The target is the imidazole glycerol phosphate synthase subunit HisH.

Target sequence: MKNIVIIDYGLGNLRSVYKGLEHAGASVSISSDPEKMLAADGVILPGVGAFMDAMKNIECLKDTITEYVNSGKPMLGICLGEQILMDWSEEGRLTDGLGLVKGNVVRFPHSELKVPHMGWNSIQITQEHPLFKGVPNGSYVYFVHSYYVNTAQKNTLASCEYGQNFASAIVNDSGNVMGTQFHPEKSGDIGLKMLRNFVEMC

Starting binder sequence: SQLYVNQMIVDLLDALEKLPDKAFDYFWEPIYELQRMTNDERIAQLEKMIEQAKKFEGENAKRFIAALEKQIEVVKAHQ

Folding the sequences together gives this model.
Amino acid sequence: MKNIVIIDYGLGNLRSVYKGLEHAGASVSISSDPEKMLAADGVILPGVGAFMDAMKNIECLKDTITEYVNSGKPMLGICLGEQILMDWSEEGRLTDGLGLVKGNVVRFPHSELKVPHMGWNSIQITQEHPLFKGVPNGSYVYFVHSYYVNTAQKNTLASCEYGQNFASAIVNDSGNVMGTQFHPEKSGDIGLKMLRNFVEMC
Amino acid sequence: SQLYVNQMIVDLLDALEKLPDKAFDYFWEPIYELQRMTNDERIAQLEKMIEQAKKFEGENAKRFIAALEKQIEVVKAHQ
Repeated sequence: MKNIVIIDYGLGNLRSVYKGLEHAGASVSISSDPEKMLAADGVILPGVGAFMDAMKNIECLKDTITEYVNSGKPMLGICLGEQILMDWSEEGRLTDGLGLVKGNVVRFPHSELKVPHMGWNSIQITQEHPLFKGVPNGSYVYFVHSYYVNTAQKNTLASCEYGQNFASAIVNDSGNVMGTQFHPEKSGDIGLKMLRNFVEMC
Repeated sequence: SQLYVNQMIVDLLDALEKLPDKAFDYFWEPIYELQRMTNDERIAQLEKMIEQAKKFEGENAKRFIAALEKQIEVVKAHQ
């Protein structure tokens, strides 16, 4: 049985993530204890809300996260948790992220489209990766976000169109740090399949 | 046409988030099952969940019941 830690840094409603991972057969805990994080087989970086608040709250865990990532074990960032993997964000004021994946976080431009991007939209899978095993190209997933990740094509696992094309899932160069802008824990059976795929990677 | 079922799952999970752990654990899987049902089965499942939700107290349980009742209306409108 795989031991997965959901990092508790004071942001987000974690119950559906917890339950989705438990349903996939993982032993799940919600913790901010560095020893538990480093001993985990997999780590989830969750979050909702403002980028700057997330970075303030996670400050004391940055070294632990870096050590965990350097072990080569899997990490998945969800929504805001995906965004803080980047080098920096323009949200509010210019704020540094964790710097685990090269790129930045920018707001959707002013247009006739509603911001936040809220609802179900399709993803185009742009690379083979275990996270998307058995996930059909063009699958629908649930989005709710005003900012998106701008990164290189080599770090993009999936894209989505909402006025413009953006990275809906990302990966670091080593392949062990992943992120999704969408909420797999709210995306029905397809989202649960991605959570199961994450457990299987651990 | 099946997008309404997808949105129903999100709406119900959001309402469920506010309930105690016992309720969350009871209703989580039945909500996902709705994706795989016919509309008649969905109405029956939603009605069953309403009866079970009445066993819980408080404002958040009332809001969850209201969310379930709203989804019955949505399913009926798509028959």

All structures and binding effects described here are computed predictions that would need to be confirmed by experiment.

The first variant, E17S+R36K, is predicted to bind far more weakly than the starting design. In that design, E17 in the binder's first helix lies against target N13 and R15 and makes a backbone hydrogen bond with R15, while R36 in the second helix forms a salt bridge with target D189. Serine gives up both reach and charge, and lysine keeps the charge but loses arginine's broad hydrogen-bonding group. The variant cannot be placed reliably on the target, and either edit could be responsible. The starting design remains the running best.

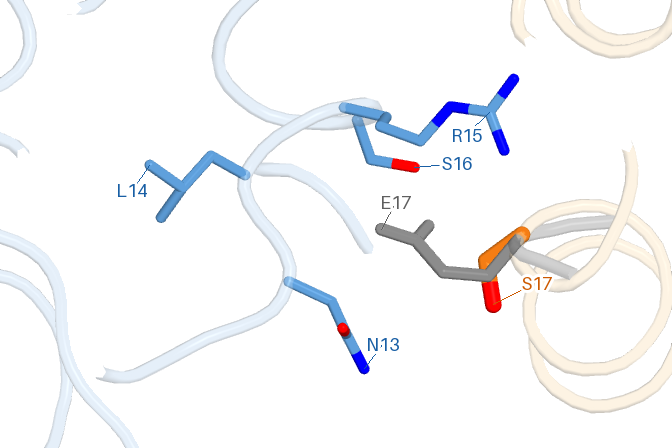
E17S near target N13, R15 and S16, with the variant overlaid on the earlier pose, the old side chain in gray, the new one in orange and target residues in blue. Each close-up shows one of several predicted models, with close polar atoms joined by dashes; the text follows the consensus of the predictions, so the two can differ.

P20Y+Q35E greatly diminishes predicted binding. Binder position 20, in the loop between the first two helices, keeps its backbone hydrogen bond with target R15. Position 35, in the second helix, still bonds to the backbone of target D189 and now rests against that residue, bringing two negative charges together. Repulsion is one possible cost and the loss of proline's stiffness in the loop is another, but this pair cannot separate them.

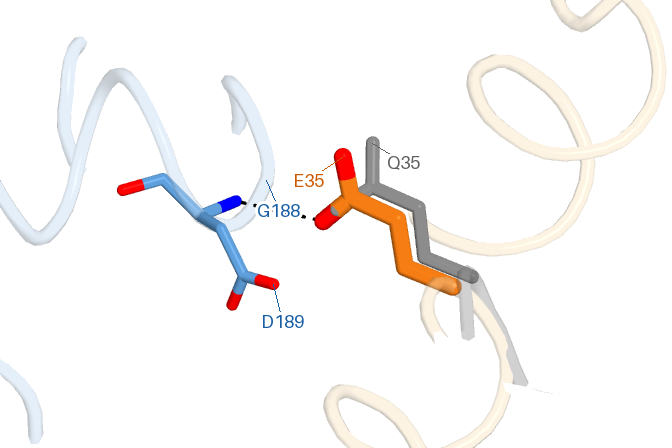
Q35E beside target G188 and D189.

Compared with the running best, E29D is predicted to bind less well. This second-helix position only grazes target H23, with either acid. Elsewhere, binder L3 gains contact with target Y140 and binder V10 with target K186, so the contacts do not explain the decline. Aspartate's lower preference for helices may contribute.

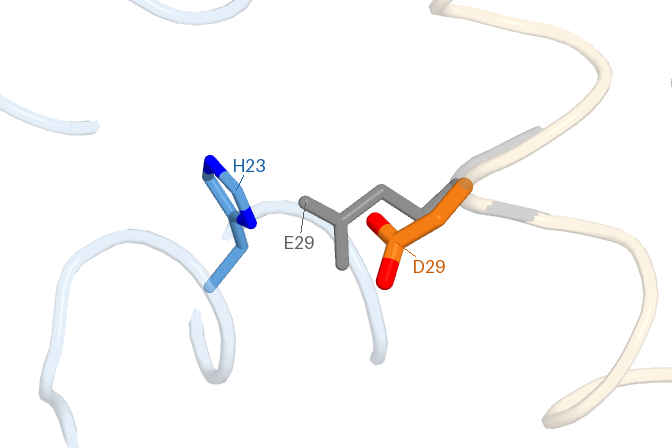
E29D near target H23.

For this binder, E17Y+R36H hinders predicted binding. Binder Y17 still touches target N13 but has neither the packing nor the backbone hydrogen bond that glutamate made with target R15. Binder H36, probably uncharged, offers target D189 a hydrogen bond in place of a salt bridge. Each edit removes a charge that complements the nearby target surface, and either could account for the loss.

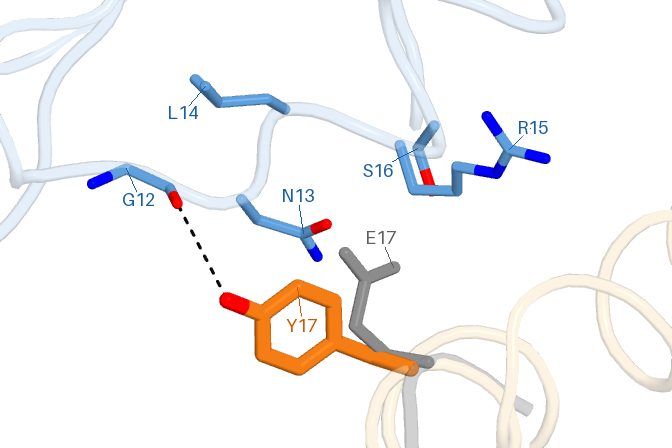
E17Y beside target N13, R15 and S16.

All told, the D14E+D25E variant is expected to bind far more weakly. In the running best, D14 in the first helix forms a salt bridge with target K186, and D25 in the second forms one with target K19. Both edits preserve the charge and add just one methylene group, yet no dependable binding arrangement emerges. At least one of these sites appears sensitive to the length of its acid.

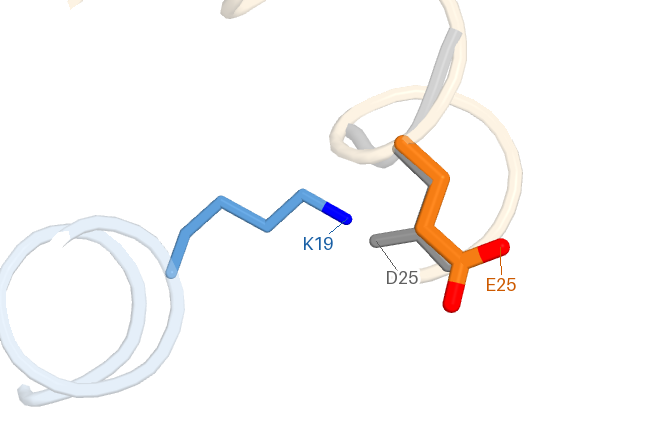
D25E near target K19, with the variant overlaid on the earlier pose.

With F24D+E29R, predicted binding is sharply diminished. The ring of F24, in the binder's second helix, lies across target R15, S16 and K19. Aspartate keeps contact with K19 and forms a salt bridge with R15, but covers much less surface, while binder R29 remains at the fringe of target H23.

The neighbors shift too. Binder L16 gains a backbone hydrogen bond with target R15, and binder E17 trades its packing against R15 for a hydrogen bond to target S16. Binder D25 loses its salt bridge with target K19. The new polar contacts probably cannot repay the loss of the ring and that bridge, although the charge reversal at position 29 may also matter.

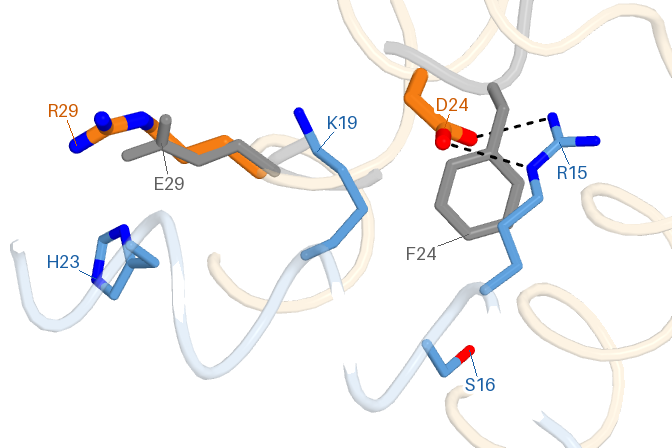
F24D+E29R with target R15, S16, K19 and H23.

Set against the running best, L16G is far worse in predicted binding. The binder's L16, late in the first helix, makes only glancing contact with target R15, yet with glycine there the complex has no trustworthy modelled arrangement. Glycine removes hydrophobic bulk and loosens helices, so the likely explanation is that leucine supports the binder's own fold.

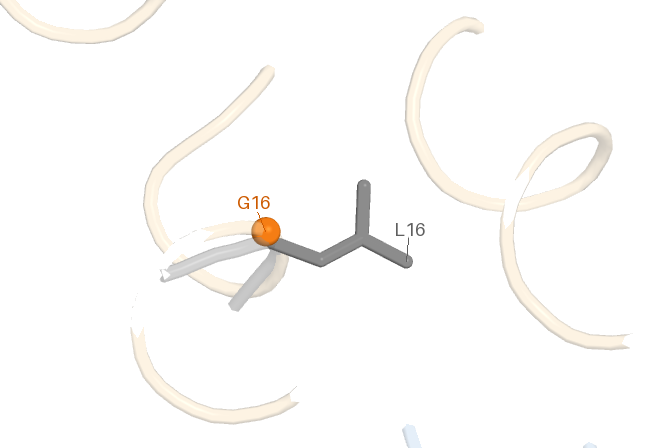
L16G, with the variant overlaid on the earlier pose and no target residue close enough to be drawn.

D25E+Q35R strongly hinders predicted binding. The edits lengthen the acid that pairs with target K19 and replace the glutamine that bonds to the backbone of target D189. Arginine might seem a natural partner for D189, but the position of this variant on the target is uncertain, so no such pairing can be claimed. D25E has now appeared in two much weaker variants, which casts suspicion on it without isolating its effect.

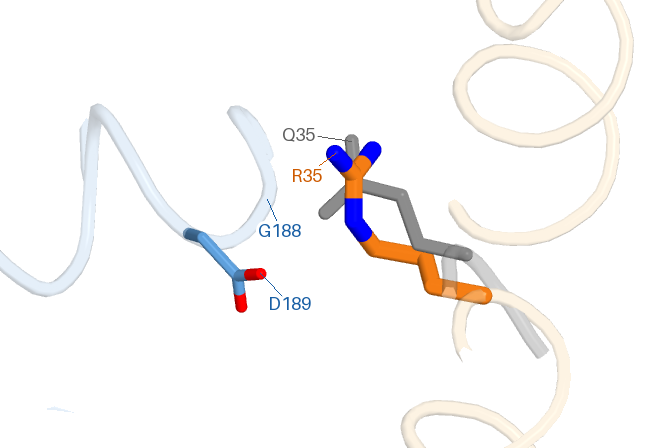
Q35R near target G188 and D189.

The E17Q variant is predicted to bind the target far more weakly. Where glutamate lay against target N13 and R15, glutamine makes no lasting contact, and the binder adopts a different pose. The two side chains are nearly the same size, so the result points to charge: an acid near R15 probably helps to position the binder.

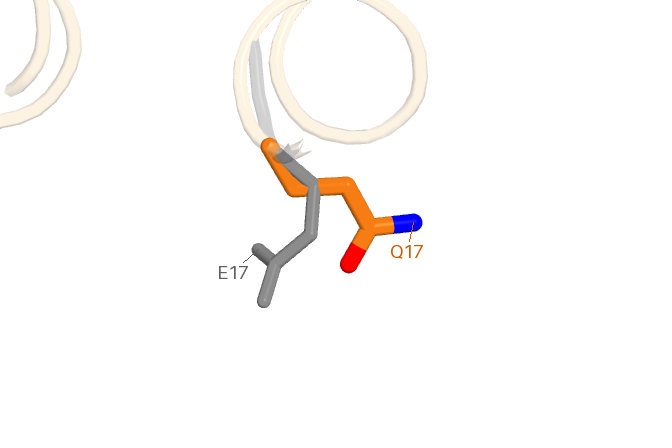
E17Q, with the old binder overlaid on the new pose and no target residue close enough to be drawn.

N6L enhances predicted binding. Both asparagine and leucine at this first-helix position sit against target W120, but leucine presents a nonpolar surface that should suit the indole ring better. Neighboring binder residues also engage: L3 now contacts target W120 and Y140, and Q7 forms a hydrogen bond with W120. The edit appears to seat this end of the helix on the target's aromatic strand residues. N6L is carried forward, and this variant becomes the running best.

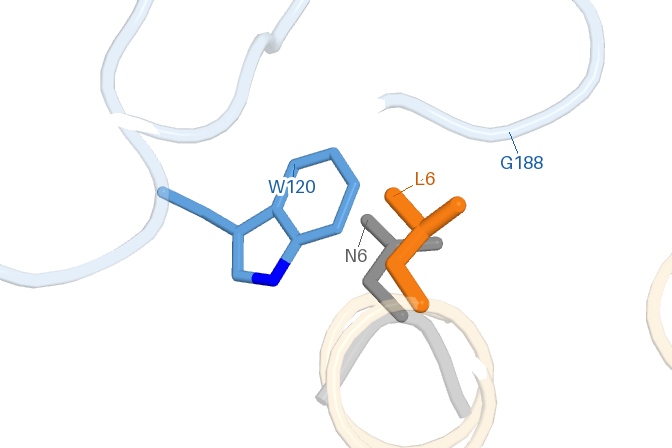
N6L beside target W120 and G188.

Relative to the new running best, L3A+L19F is predicted to bind far less well. Alanine removes most of the binder side chain that has just settled against target W120 and Y140. Phenylalanine adds bulk in the binder's loop, where L19 makes a backbone hydrogen bond with target R15. The resulting complex is too uncertain to read contacts from. Lost hydrophobic contact and a disturbed loop are both plausible causes.

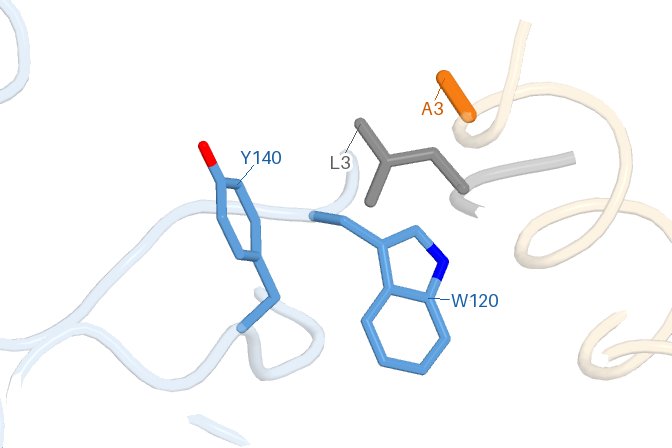
L3A near target W120 and Y140.

For this binder, Y32Q+Q35E helps predicted binding. Y32, in the second helix, bonds to the backbone of target E185 and touches target G188 and L192, whereas glutamine keeps only the L192 contact. Binder E35 retains glutamine's packing and backbone hydrogen bond at target D189, despite the like charges. Binder E17 also loses a salt bridge that it makes with target R15 in the N6L design.

These contacts do not explain the gain, and neither edit can take the credit alone. Q35E also appeared in a much weaker variant with P20Y, so its effect has to be read together with its partners. Both edits join N6L in the running best.

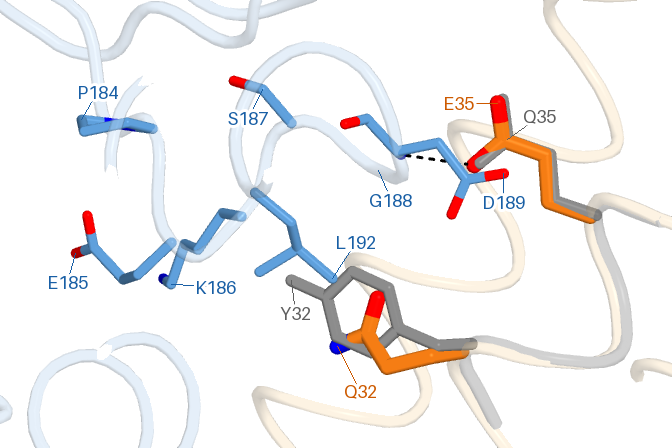
Y32Q+Q35E beside the target segment from P184 to D189, with target L192.

All told, the E17D variant is expected to bind about as well as the running best. The shorter acid gives up contact with target N13, keeps the backbone hydrogen bond with target R15 and adds a salt bridge to it. Binder P20 loses its own backbone bond with R15. Together with E17Q, this suggests that charge matters more than length at position 17. The running best keeps E17.

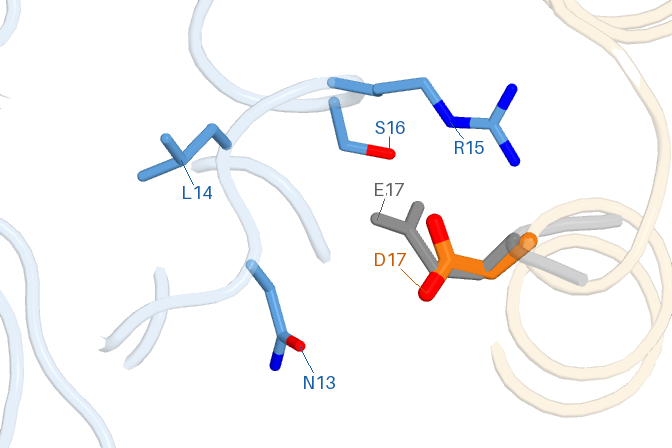
E17D beside target N13, R15 and S16.

With V10I, predicted binding is roughly preserved. Isoleucine at this first-helix position meets the same target residues as valine: W120, Y142 and K186. Elsewhere, binder L3 loses contact with W120, binder D14 loses its salt bridge with K186, and binder P20 loses its backbone bond with target R15. The extra carbon seems to be accommodated without net benefit, and V10 stays.

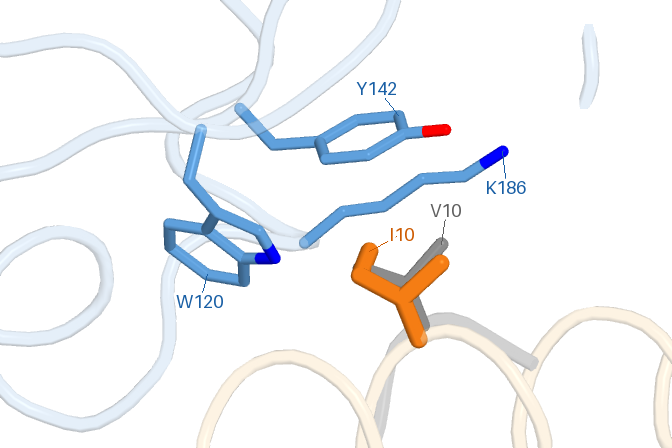
V10I with target W120, Y142 and K186.

Compared with the running best, E17D+R36N is about equivalent in predicted binding. Binder D17 again forms a salt bridge with target R15, and the backbone bond from binder P20 again disappears. Binder N36 replaces arginine's packing and salt bridge at target D189 with a hydrogen bond. Since E17D alone makes little difference, the positive charge at position 36 appears dispensable in this background. Neither edit is carried forward.

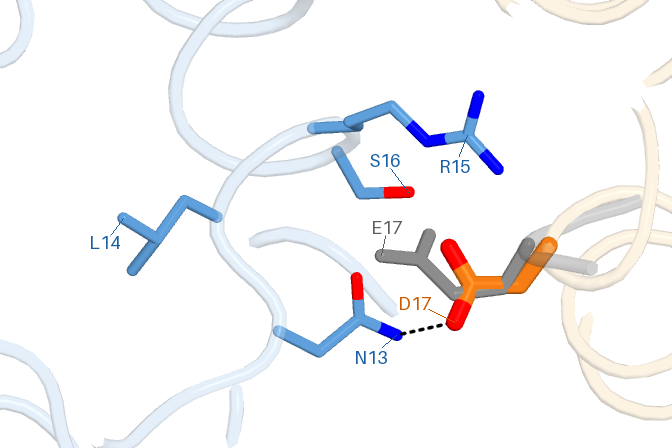
E17D, from the E17D+R36N variant, beside target N13, R15 and S16.

D21N is predicted to be roughly neutral for binding. At the start of the binder's second helix, a salt bridge with target R15 becomes a hydrogen bond. Binder E17 gains a salt bridge with R15, while binder P20 loses its backbone bond there. One acid apparently takes over from the other, which may be why this acid-to-amide edit costs so little. The running best keeps D21.

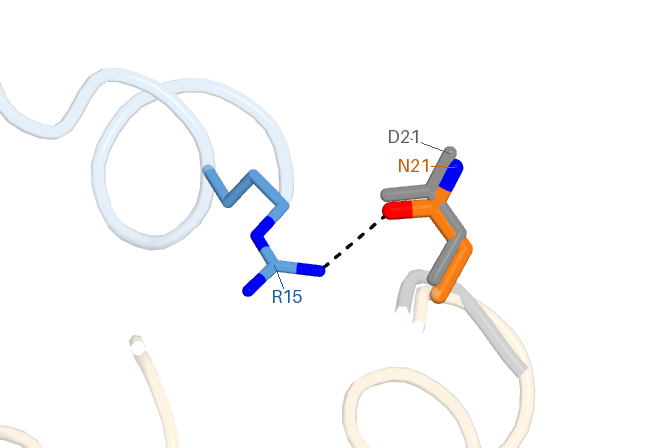
D21N beside target R15.

The E35Y variant is predicted to bind the target far more weakly. Glutamate rests against target D189 and bonds to its backbone, whereas tyrosine hardly reaches that residue. Removing the like-charge pair is evidently not enough to compensate. The backbone hydrogen bond and close fit, which glutamine can also provide, are probably what this position contributes.

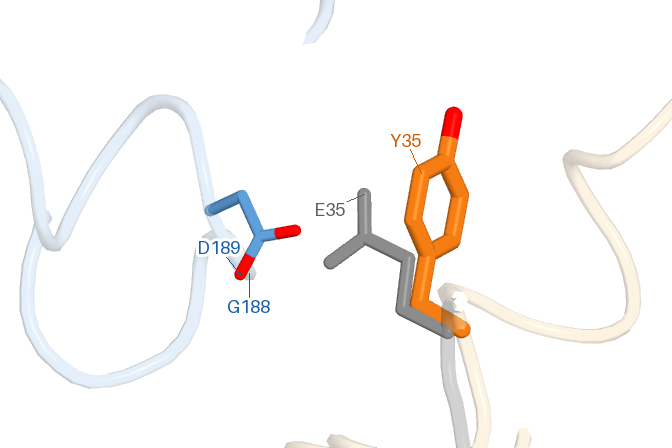
E35Y near target G188 and D189.

The best design overall carries N6L+Y32Q+Q35E. It is predicted to bind far better than the starting design, and its interface is modelled with confidence.

Final binder sequence: SQLYVLQMIVDLLDALEKLPDKAFDYFWEPIQELERMTNDERIAQLEKMIEQAKKFEGENAKRFIAALEKQIEVVKAHQ

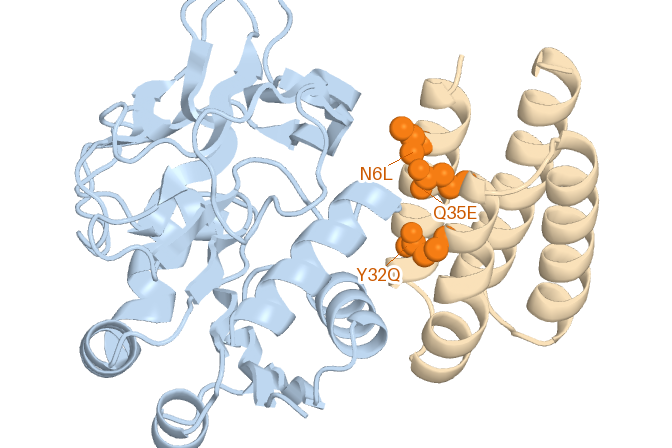
The final complex, with the target in pale blue, the binder in pale orange and the side chains that differ from the start as orange spheres.

For this target, the predictions favor nonpolar side chains against the aromatic patch of W120, Y140 and Y142. Binder L3, L6 and either valine or isoleucine at position 10 supply them, with a hydrogen bond from Q7. The clearest single gain is leucine at position 6. Along the target helix running from R15 to H23, the best design keeps the rings of binder F24 and W28, although F24 was changed only in a pair and W28 was never varied.

Around target R15, the predictions favor an acid of either length at binder position 17 and either aspartate or asparagine at 21, with L19 and P20 retained in the loop. The short acids D14 and D25 pair with target K186 and K19, and variants that lengthen them fare badly. Near target D189 and L192, the favored combination is binder Q32 with E35, while position 36 accepts arginine or, alongside D17, asparagine.

The edits to avoid, on these predictions, are those that neutralize position 17 or put tyrosine at position 35. Glycine at 16 and aspartate at 29 are also disfavored, even though both positions lie at the very edge of the interface.